Worked example: substitutions in a three-helix minibinder against a DUF3052 domain-containing protein

The target is a DUF3052 domain-containing protein from Actinomycetes, and the sequence used here may be one domain of it.

Target sequence: MAQQRTNPAAELGIEPGHVVQELGYRDDSGQELRDGIESIIGGKLLDEEFRGVPDIILLWHQTGNGDLTTAVLFATGSLADDGRIWLLTPKAGQAGYVDPVDIDDAARTTGLTRRDSIPVGKDWTGTPLAFPGDGEQ

The binder is an 84-residue minibinder, a short loop followed by three helices.

Starting binder sequence: SNEFPSLFSPEPMEVFEEVLPLVKELLAKFMSGEIKDEEELFKKAEEIVEKVLKENGMEEFYDEFVKIFRRWLKREIAKWKRSQ

This is the structural model for those sequences.
């Protein structure tokens, strides 16, 4: 049996044909995830210059790289109404760690629904943020 | 031409951080009735965005900032109306 490890991008609910934009990427530790996503969607991640409407935004953020709430609010500008931000932050114990309280505060301030964080690859935590649906809080 | 400026570079993000609390204050005035309707709220928010961007030499970000704040204000207004 080959040692299995699922493509970490599959845990993000990314599917072929999704339009995926990447914002805030600054270091090399996320390359495995980025490669996995590109393999699933069959193309390159769109960068900060993309002016269309992504289905999914990968928002990389570390403490010290500006204000989290501002970055999240920026990401909402282009996001499709039914789209999702995957907020990617370093795992606990790593440089740039982002306290979950700050993630909760950012979601509340920007008016987004937050769901539970999951590990994404070995170095990152992913937190999904989306626009609230009709009738939601 | 030179590279197009990125919205996610430090300078426009810092200007956005300056604008955000001012727009939050306008929203509070709308919720209290000092600003009477949504069109007045949006117009005042757009004026703040324009003023601050001009002061920082970043007029090229006007459309993006306005889009972000209009979508945000609409979400906050909808939430506030449901709580009435």
């Amino acid at each position: 049996m080959a040692q299995q490890r699922t493509n970490p991008a599959a845990e993000l609910g990314i599917e072929p044909g999704h339009v995926v934009q990447e914002l805030g990427y600054r270091d090399d530790s996320g390359q495995e995830l980025r490669d996995g996503i590109e393999s699933i969607i069959g193309g390159k991640l769109l960068d900060e210059e993309f002016r269309g409407v992504p289905d999914i935004i990968l928002l990389w953020h570390q403490t010290g790289n500006g204000d989290l709430t501002t970055a999240v609010l920026f990401a909402t500008g282009s996001l499709a109404d039914d789209g999702r931000i995957w907020l990617l932050t370093p795992k606990a114990g790593q440089a740039g760690y982002v306290d979950p309280v700050d993630i909760d505060d950012a979601a509340r301030t920007t008016g987004l629904t937050r769901r539970d964080s999951i590990p994404v690859g070995k170095d990152w935590t992913g937190t999904p943020l989306a626009f609230p649906g009709d009738g939601e809080q | 031409s030179n590279e197009f400026p990125s919205l996610f570079s430090p300078e426009p993000m810092e200007v956005f951080e300056e604008v955000l609390p001012l727009v939050k204050e306008l929203l509070a005035k709308f919720m209290s009735g000092e600003i009477k309707d949504e069109e007045e709220l949006f117009k005042k928010a757009e004026e703040i965005v324009e003023k601050v961007l001009k002061e920082n030499g970043m007029e090229e970000f006007y459309d993006e900032f306005v889009k972000i704040f209009r979508r945000w204000l609409k979400r906050e207004i909808a939430k506030w109306k449901r709580s009435q």

The site centers on a target helix running from Thr69 to Ser78, where Ala71, Leu73 and Phe74 offer a greasy surface. Around it lie Leu23 and Leu59 on strands, a second helical stretch at Arg108 to Thr110, and loops carrying both acidic residues (Glu48, Asp67, Asp81) and a basic one (Arg51). The binder meets this site with its N-terminal loop, helix 1 and helix 3. In the starting model, the binder's Leu7, Phe8, Met13, Phe16, Leu20, Phe65, Ile68 and Trp72 cover the greasy surface. Its Arg71 forms a salt bridge with the target's Asp81, and the side chains of Lys67, Arg71, Trp72, Arg75 and Arg82 hydrogen-bond to target backbone. Every structure and binding outcome described here comes from a structure prediction model, not from an experiment.

Each mutant is compared with the template, the best design found up to that point. The first carries the substitution Glu64 to Asp, on helix 3. It is predicted to bind more tightly than the starting design and becomes the template. Glu64 has only a glancing contact with the target's Arg51, whereas Asp64 forms a salt bridge with it. That new pairing of opposite charges probably accounts for the gain, even though Phe16 loses its contact with the target's Thr70 and Glu17 its hydrogen bond to the backbone of Asp67.

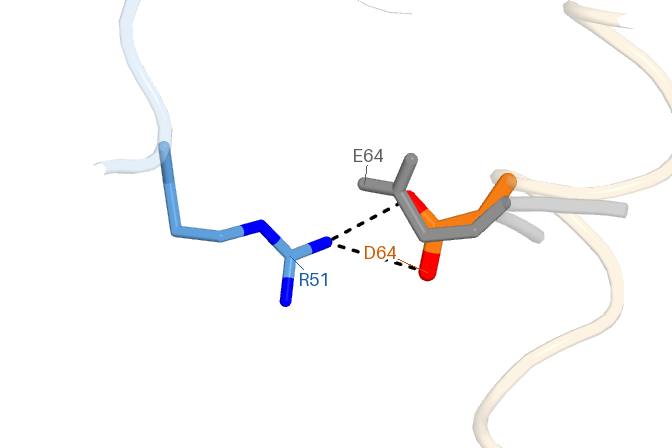
Glu64 to Asp beside the target's Arg51, with the old side chain in gray, the new one in orange and the target residue in blue. Each close-up shows one of several predicted models, with close polar atoms joined by dashes; the text counts only contacts that most of the models share.

The second mutant combines Pro12 to Leu, on helix 1, with Arg82 to Gln, near the end of helix 3. Its predicted affinity is about level with the template's, so the template stays. Leu12 gains a contact with the target's Phe74, while Gln82 loses the hydrogen bonds that Arg82 makes to the backbone of Glu136 and Gln137. A greasy gain may be offsetting a polar loss, but the pair alone cannot show this.

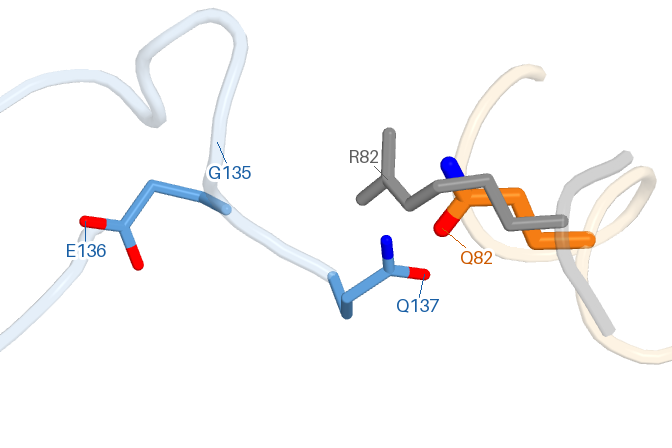
Arg82 to Gln near the target's Gly135, Glu136 and Gln137.

The next substitution is Lys67 to Ala, on helix 3. The mutant scores below the template in the predictions and is set aside. The Lys67 side chain lies against the target's Gly77 and hydrogen-bonds to its backbone; Ala67 has no lasting contact with the target. Arg71 and Arg75 also lose hydrogen bonds, to the backbone of Gly77 and Thr110 respectively. The likely reason is that alanine is too short and nonpolar to replace what lysine does here.

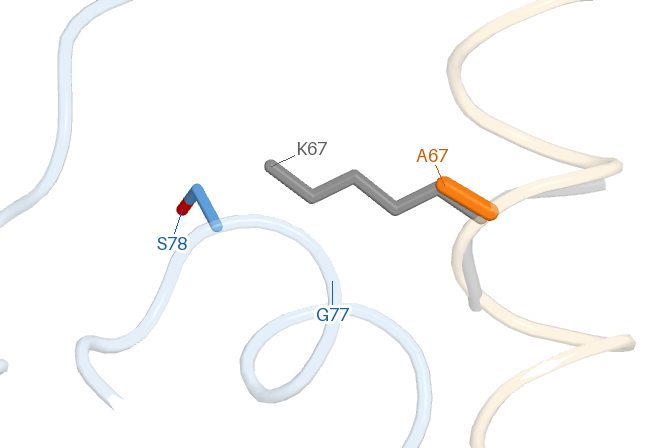
Lys67 to Ala near the target's Gly77 and Ser78.

Trp72 to Asn replaces a large aromatic residue on helix 3 with a small polar one. Predicted affinity decreases sharply, and the template is kept. Trp72 covers the target's Leu73 and Thr110 and hydrogen-bonds to the backbone of Thr109. Asn72 holds none of these contacts, the binder settles in a different position, and Leu7 and Phe8 lose part of their own contacts. Asparagine presumably lacks the greasy bulk to fill the space.

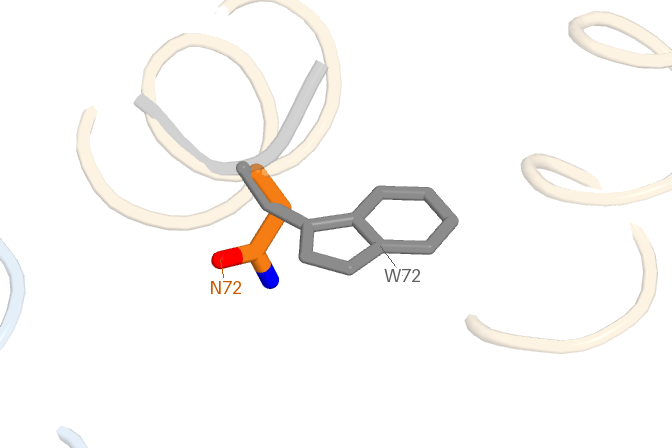
Trp72 to Asn, with the old binder laid onto the new pose; no target residue is close enough to be drawn.

Leu20 to Val trims a side chain on helix 1. This mutant is predicted to bind more weakly than the template, which remains in place. Leu20 rests against the target's Leu73, and Val20 scarcely reaches it. Valine is the shorter side chain, which plausibly explains the weaker contact. Lys67 and Arg71 also lose contacts with Gly77.

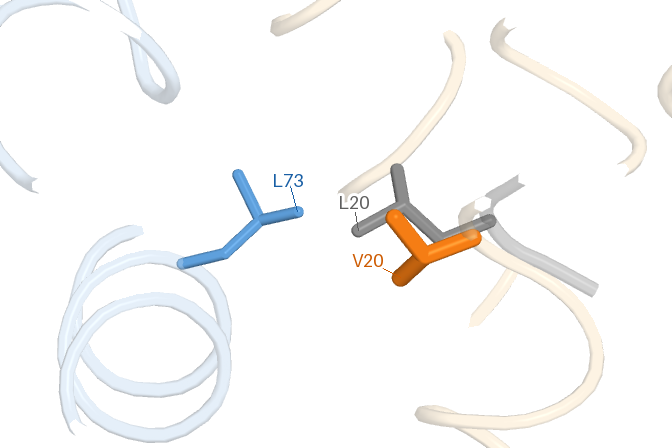
Leu20 to Val beside the target's Leu73.

Phe16 to Tyr, also on helix 1, adds a hydroxyl group to an aromatic ring. The mutant ranks level with the template in predicted binding and does not replace it. Phe16 touches the target's Leu73 and Phe74, and Tyr16 keeps only Leu73. The whole binder shifts: Phe8 gives up Leu23, Glu48 and Phe74, but it gains Gly66 and a backbone-to-backbone hydrogen bond with Asp67. These gains and losses may roughly cancel.

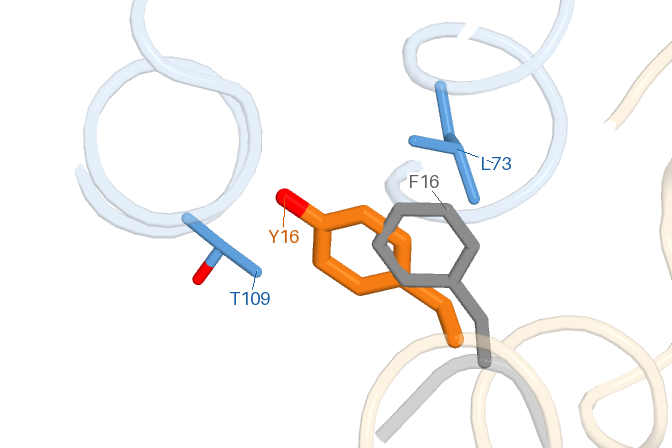
Phe16 to Tyr near the target's Leu73 and Thr109, with the old binder laid onto the new pose.

Arg82 to Ala tests the end of helix 3 by itself. Predicted affinity is essentially unchanged, and the template stands. Arg82 hydrogen-bonds to the backbone of the target's Glu136 and Gln137, while Ala82 makes no lasting contact. The model seems to place little value on these bonds at the edge of the site.

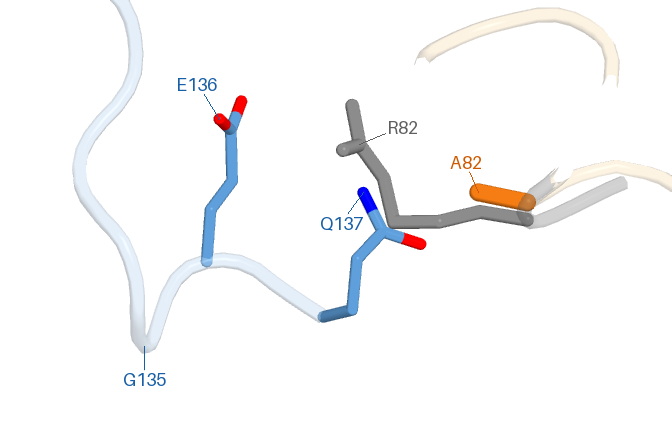
Arg82 to Ala near the target's Gly135, Glu136 and Gln137.

Glu17 to Arg reverses a charge on helix 1. The mutant is predicted to bind about as well as the template, which is retained. Glu17 sits against the target's Thr70 with its negative charge near that of Asp67, an unfavorable pairing. Arg17 removes the clash of like charges but touches both residues only lightly and forms no salt bridge, which may be why nothing is gained.

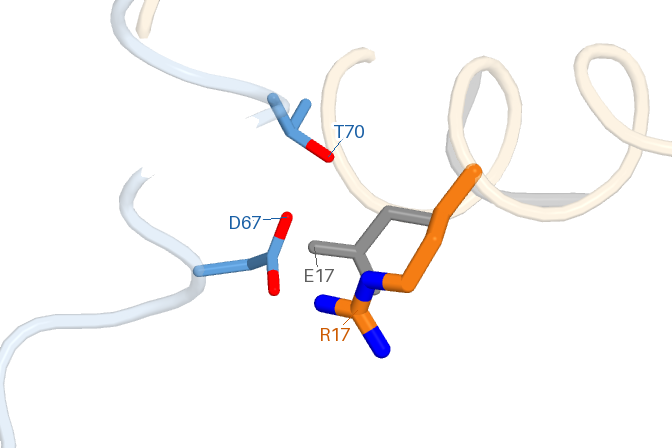
Glu17 to Arg near the target's Asp67 and Thr70.

Two helix 3 substitutions come together next, Lys79 to Leu and Arg82 to Ala. The double mutant ranks far lower than the template in predicted affinity and is dropped. Neither new side chain has a lasting contact with the target, and Arg75 loses its hydrogen bond to the backbone of Thr110. Since Arg82 to Ala alone changes little, suspicion falls on Leu79 or on the combination, though the contacts do not settle which.

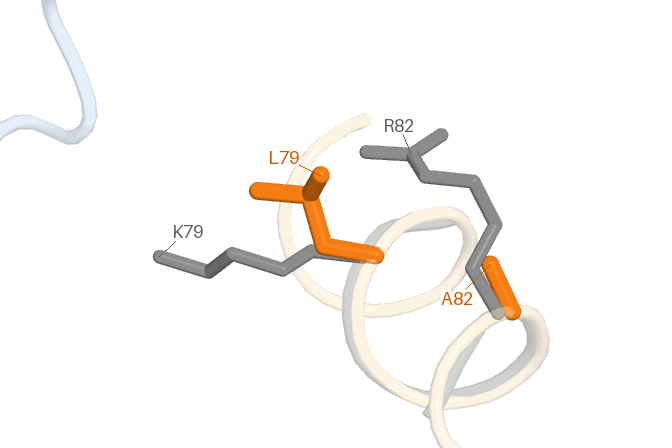
Lys79 to Leu and Arg82 to Ala, with the old binder laid onto the new pose; no target residue is close enough to be drawn.

Another double mutant carries Met13 to Ile and Phe16 to Glu, both on helix 1. It is predicted to bind far more weakly, and the template holds. In the template, Met13 covers the target's Thr70, Ala71 and Phe74, and Phe16 covers Leu73 and Phe74. The model finds no dependable placement for the mutant, so its contacts cannot be read. A charged glutamate facing a greasy surface is a plausible cause, but the two substitutions are not separated.

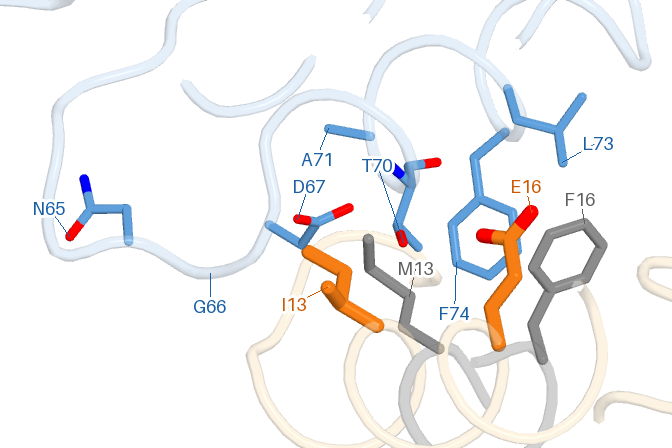
Met13 to Ile and Phe16 to Glu, with target residues including Thr70, Ala71, Leu73 and Phe74.

Ser6 to Asp places a negative charge in the N-terminal loop. Predicted affinity falls far below the template's, and the substitution is not kept. Ser6 makes only slight contact with the target's Glu48, whereas Asp6 presses against it. Contact increases, but it brings two negative charges together, and their repulsion is the likely problem. Phe8 also loses Glu48, and Leu20 loses Leu73.

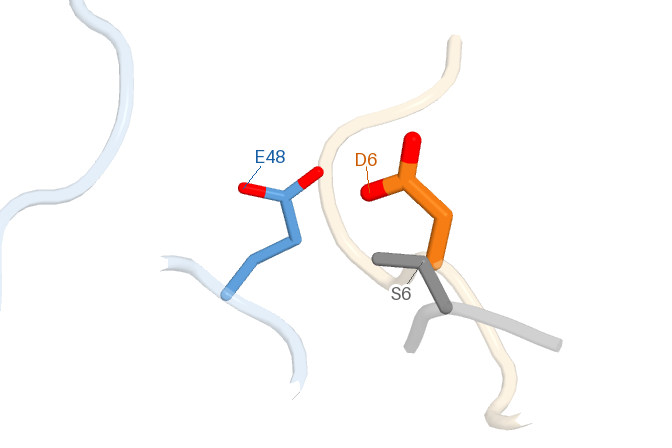
Ser6 to Asp beside the target's Glu48.

Ile68 to Leu exchanges two greasy residues of equal size on helix 3. The mutant is expected to have reduced affinity, so the template stays. Both side chains cover the target's Leu73 and Phe74, but Leu68 loses the contact with Gly77, and Met13 loses Ala71. Because greasiness and size hardly change, the different branching of the side chain may be what matters.

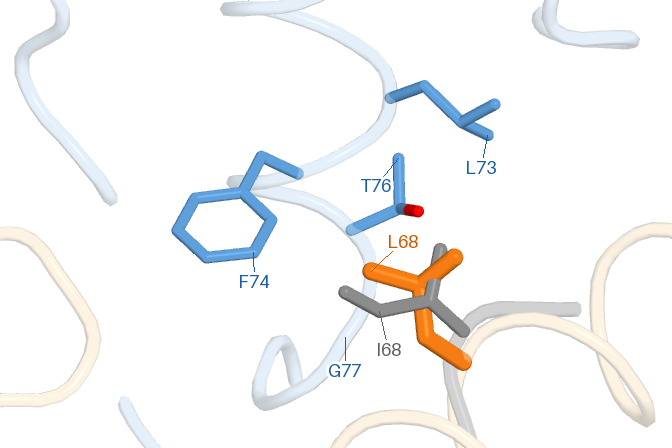
Ile68 to Leu near the target's Leu73, Phe74, Thr76 and Gly77.

Phe16 to Leu, on helix 1, is paired with Lys79 to Leu, on helix 3. The double mutant scores above the template in predicted binding and takes its place, so both leucines are carried forward along with Asp64. Leu16 keeps the target's Leu73 and Phe74 and adds Thr70. Leu79 now rests on Gly111, where Lys79 made only slight contact with Arg108 and Gln137. Phe69 gains Leu73, while Phe65 loses Phe74. The added greasy contacts probably help, but the credit cannot be divided between the two substitutions.

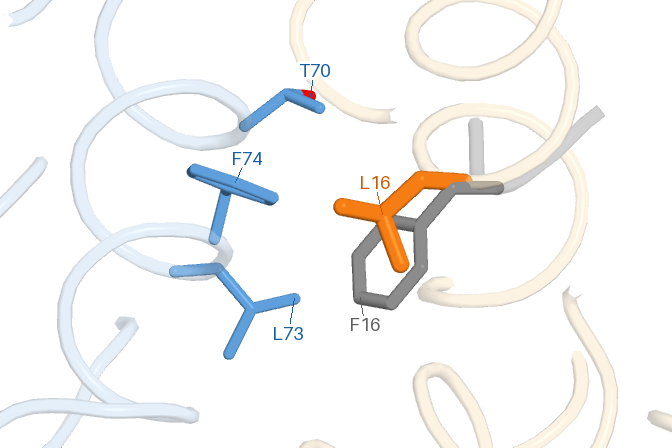
Phe16 to Leu near the target's Thr70, Leu73 and Phe74.

Phe8 to Trp enlarges an aromatic side chain in the N-terminal loop. The mutant is predicted to bind more weakly than the new template and is not adopted. Trp8 keeps every contact of Phe8, with the target's Leu23, Glu48, Leu59, Ala71 and Phe74, and adds Gly24. The contact list therefore does not explain the loss; the larger ring may simply fit less comfortably.

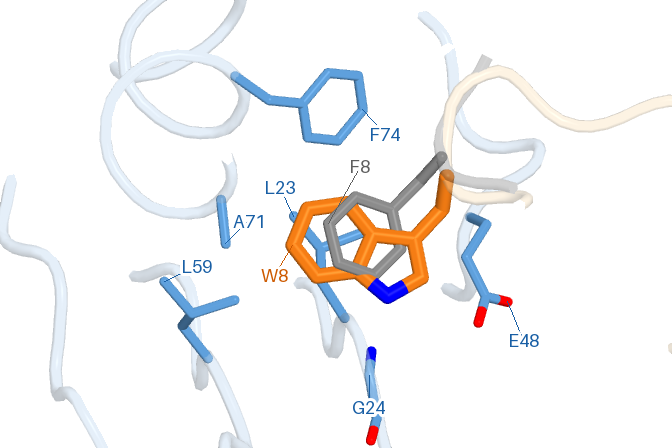
Phe8 to Trp among the target's Leu23, Gly24, Glu48, Leu59, Ala71 and Phe74.

Leu7 to Ala, in the loop, is combined with Ile68 to Tyr, on helix 3. Predicted affinity drops steeply, and the template is unchanged. In the template, Leu7 covers the target's Phe74, and Ile68 covers Leu73 and Phe74. The mutant has no reliably predicted placement. Lost greasy contact at position 7 and excess bulk at position 68 are both possible causes, and the pair does not distinguish them.

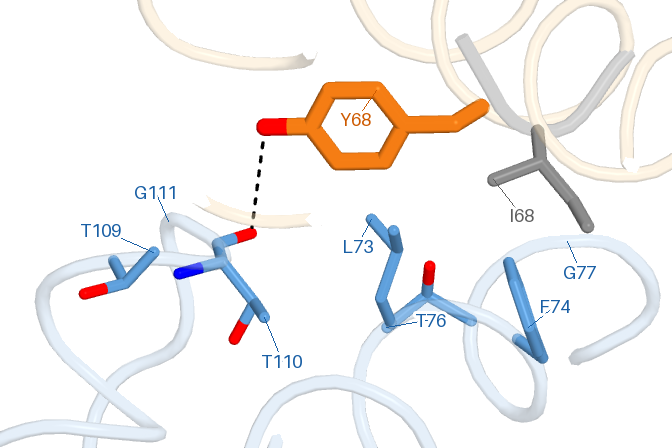
Ile68 to Tyr, with target residues including Leu73, Phe74, Gly77 and Thr110.

Glu76 to Met replaces a charged residue on helix 3 with an uncharged one. The mutant ranks higher than the template in predicted affinity and becomes the new template. Both side chains only graze the target's Arg108, Thr109, Thr110 and Gly111. Elsewhere, the Ser6 side chain gains a hydrogen bond to the backbone of Glu48. These small differences do not clearly explain the improvement.

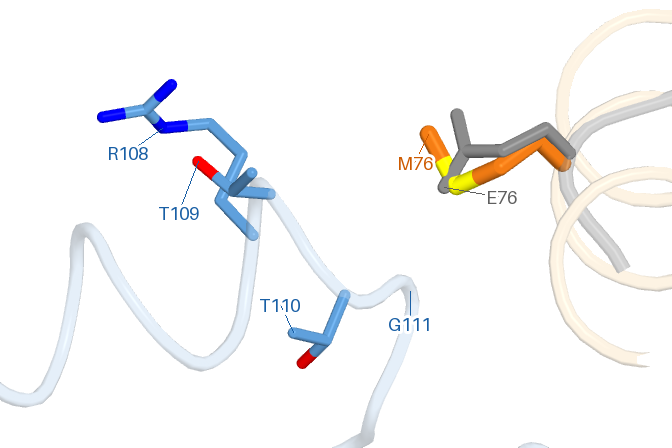
Glu76 to Met near the target's Arg108, Thr109, Thr110 and Gly111.

This last mutant is the best design of the series, with Asp64, Leu16, Leu79 and Met76 in place of the original residues. It is predicted to bind far more tightly than the starting design, and its modelled interface is confident.

Final binder sequence: SNEFPSLFSPEPMEVLEEVLPLVKELLAKFMSGEIKDEEELFKKAEEIVEKVLKENGMEEFYDDFVKIFRRWLKRMIALWKRSQ

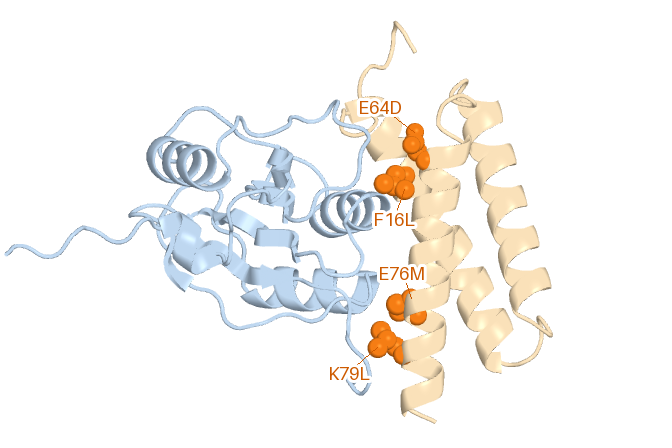
The whole final complex, with the target in pale blue, the binder in pale orange and the side chains that differ from the start as orange spheres.

The predictions favor a binder that covers the target's Leu73 and Phe74 with well-fitted greasy side chains. Leucine suits position 20 better than valine, isoleucine suits position 68 better than leucine, and phenylalanine suits position 8 better than tryptophan, so fit counts as well as contact. Position 72 needs tryptophan's bulk rather than a small polar residue. Position 16 accepts phenylalanine or tyrosine about equally, and leucine does well there alongside Leu79. Leu79 itself appears in one poor pair and one good one, so its value may depend on its surroundings.

Among polar positions, the predictions favor aspartate at 64, facing the target's Arg51, and lysine at 67, reaching the backbone of Gly77. Arg71 and Arg75 hold several contacts in the final model, including the salt bridge from Arg71 to Asp81, but neither was varied. Positions 17 and 82 look tolerant. Methionine is favored at 76 for reasons the contacts leave open. The clearest thing to avoid is a negative charge at position 6, beside the target's Glu48. A charge at position 16, against the greasy helix, also looks unwise, though it was tried only together with a change at Met13.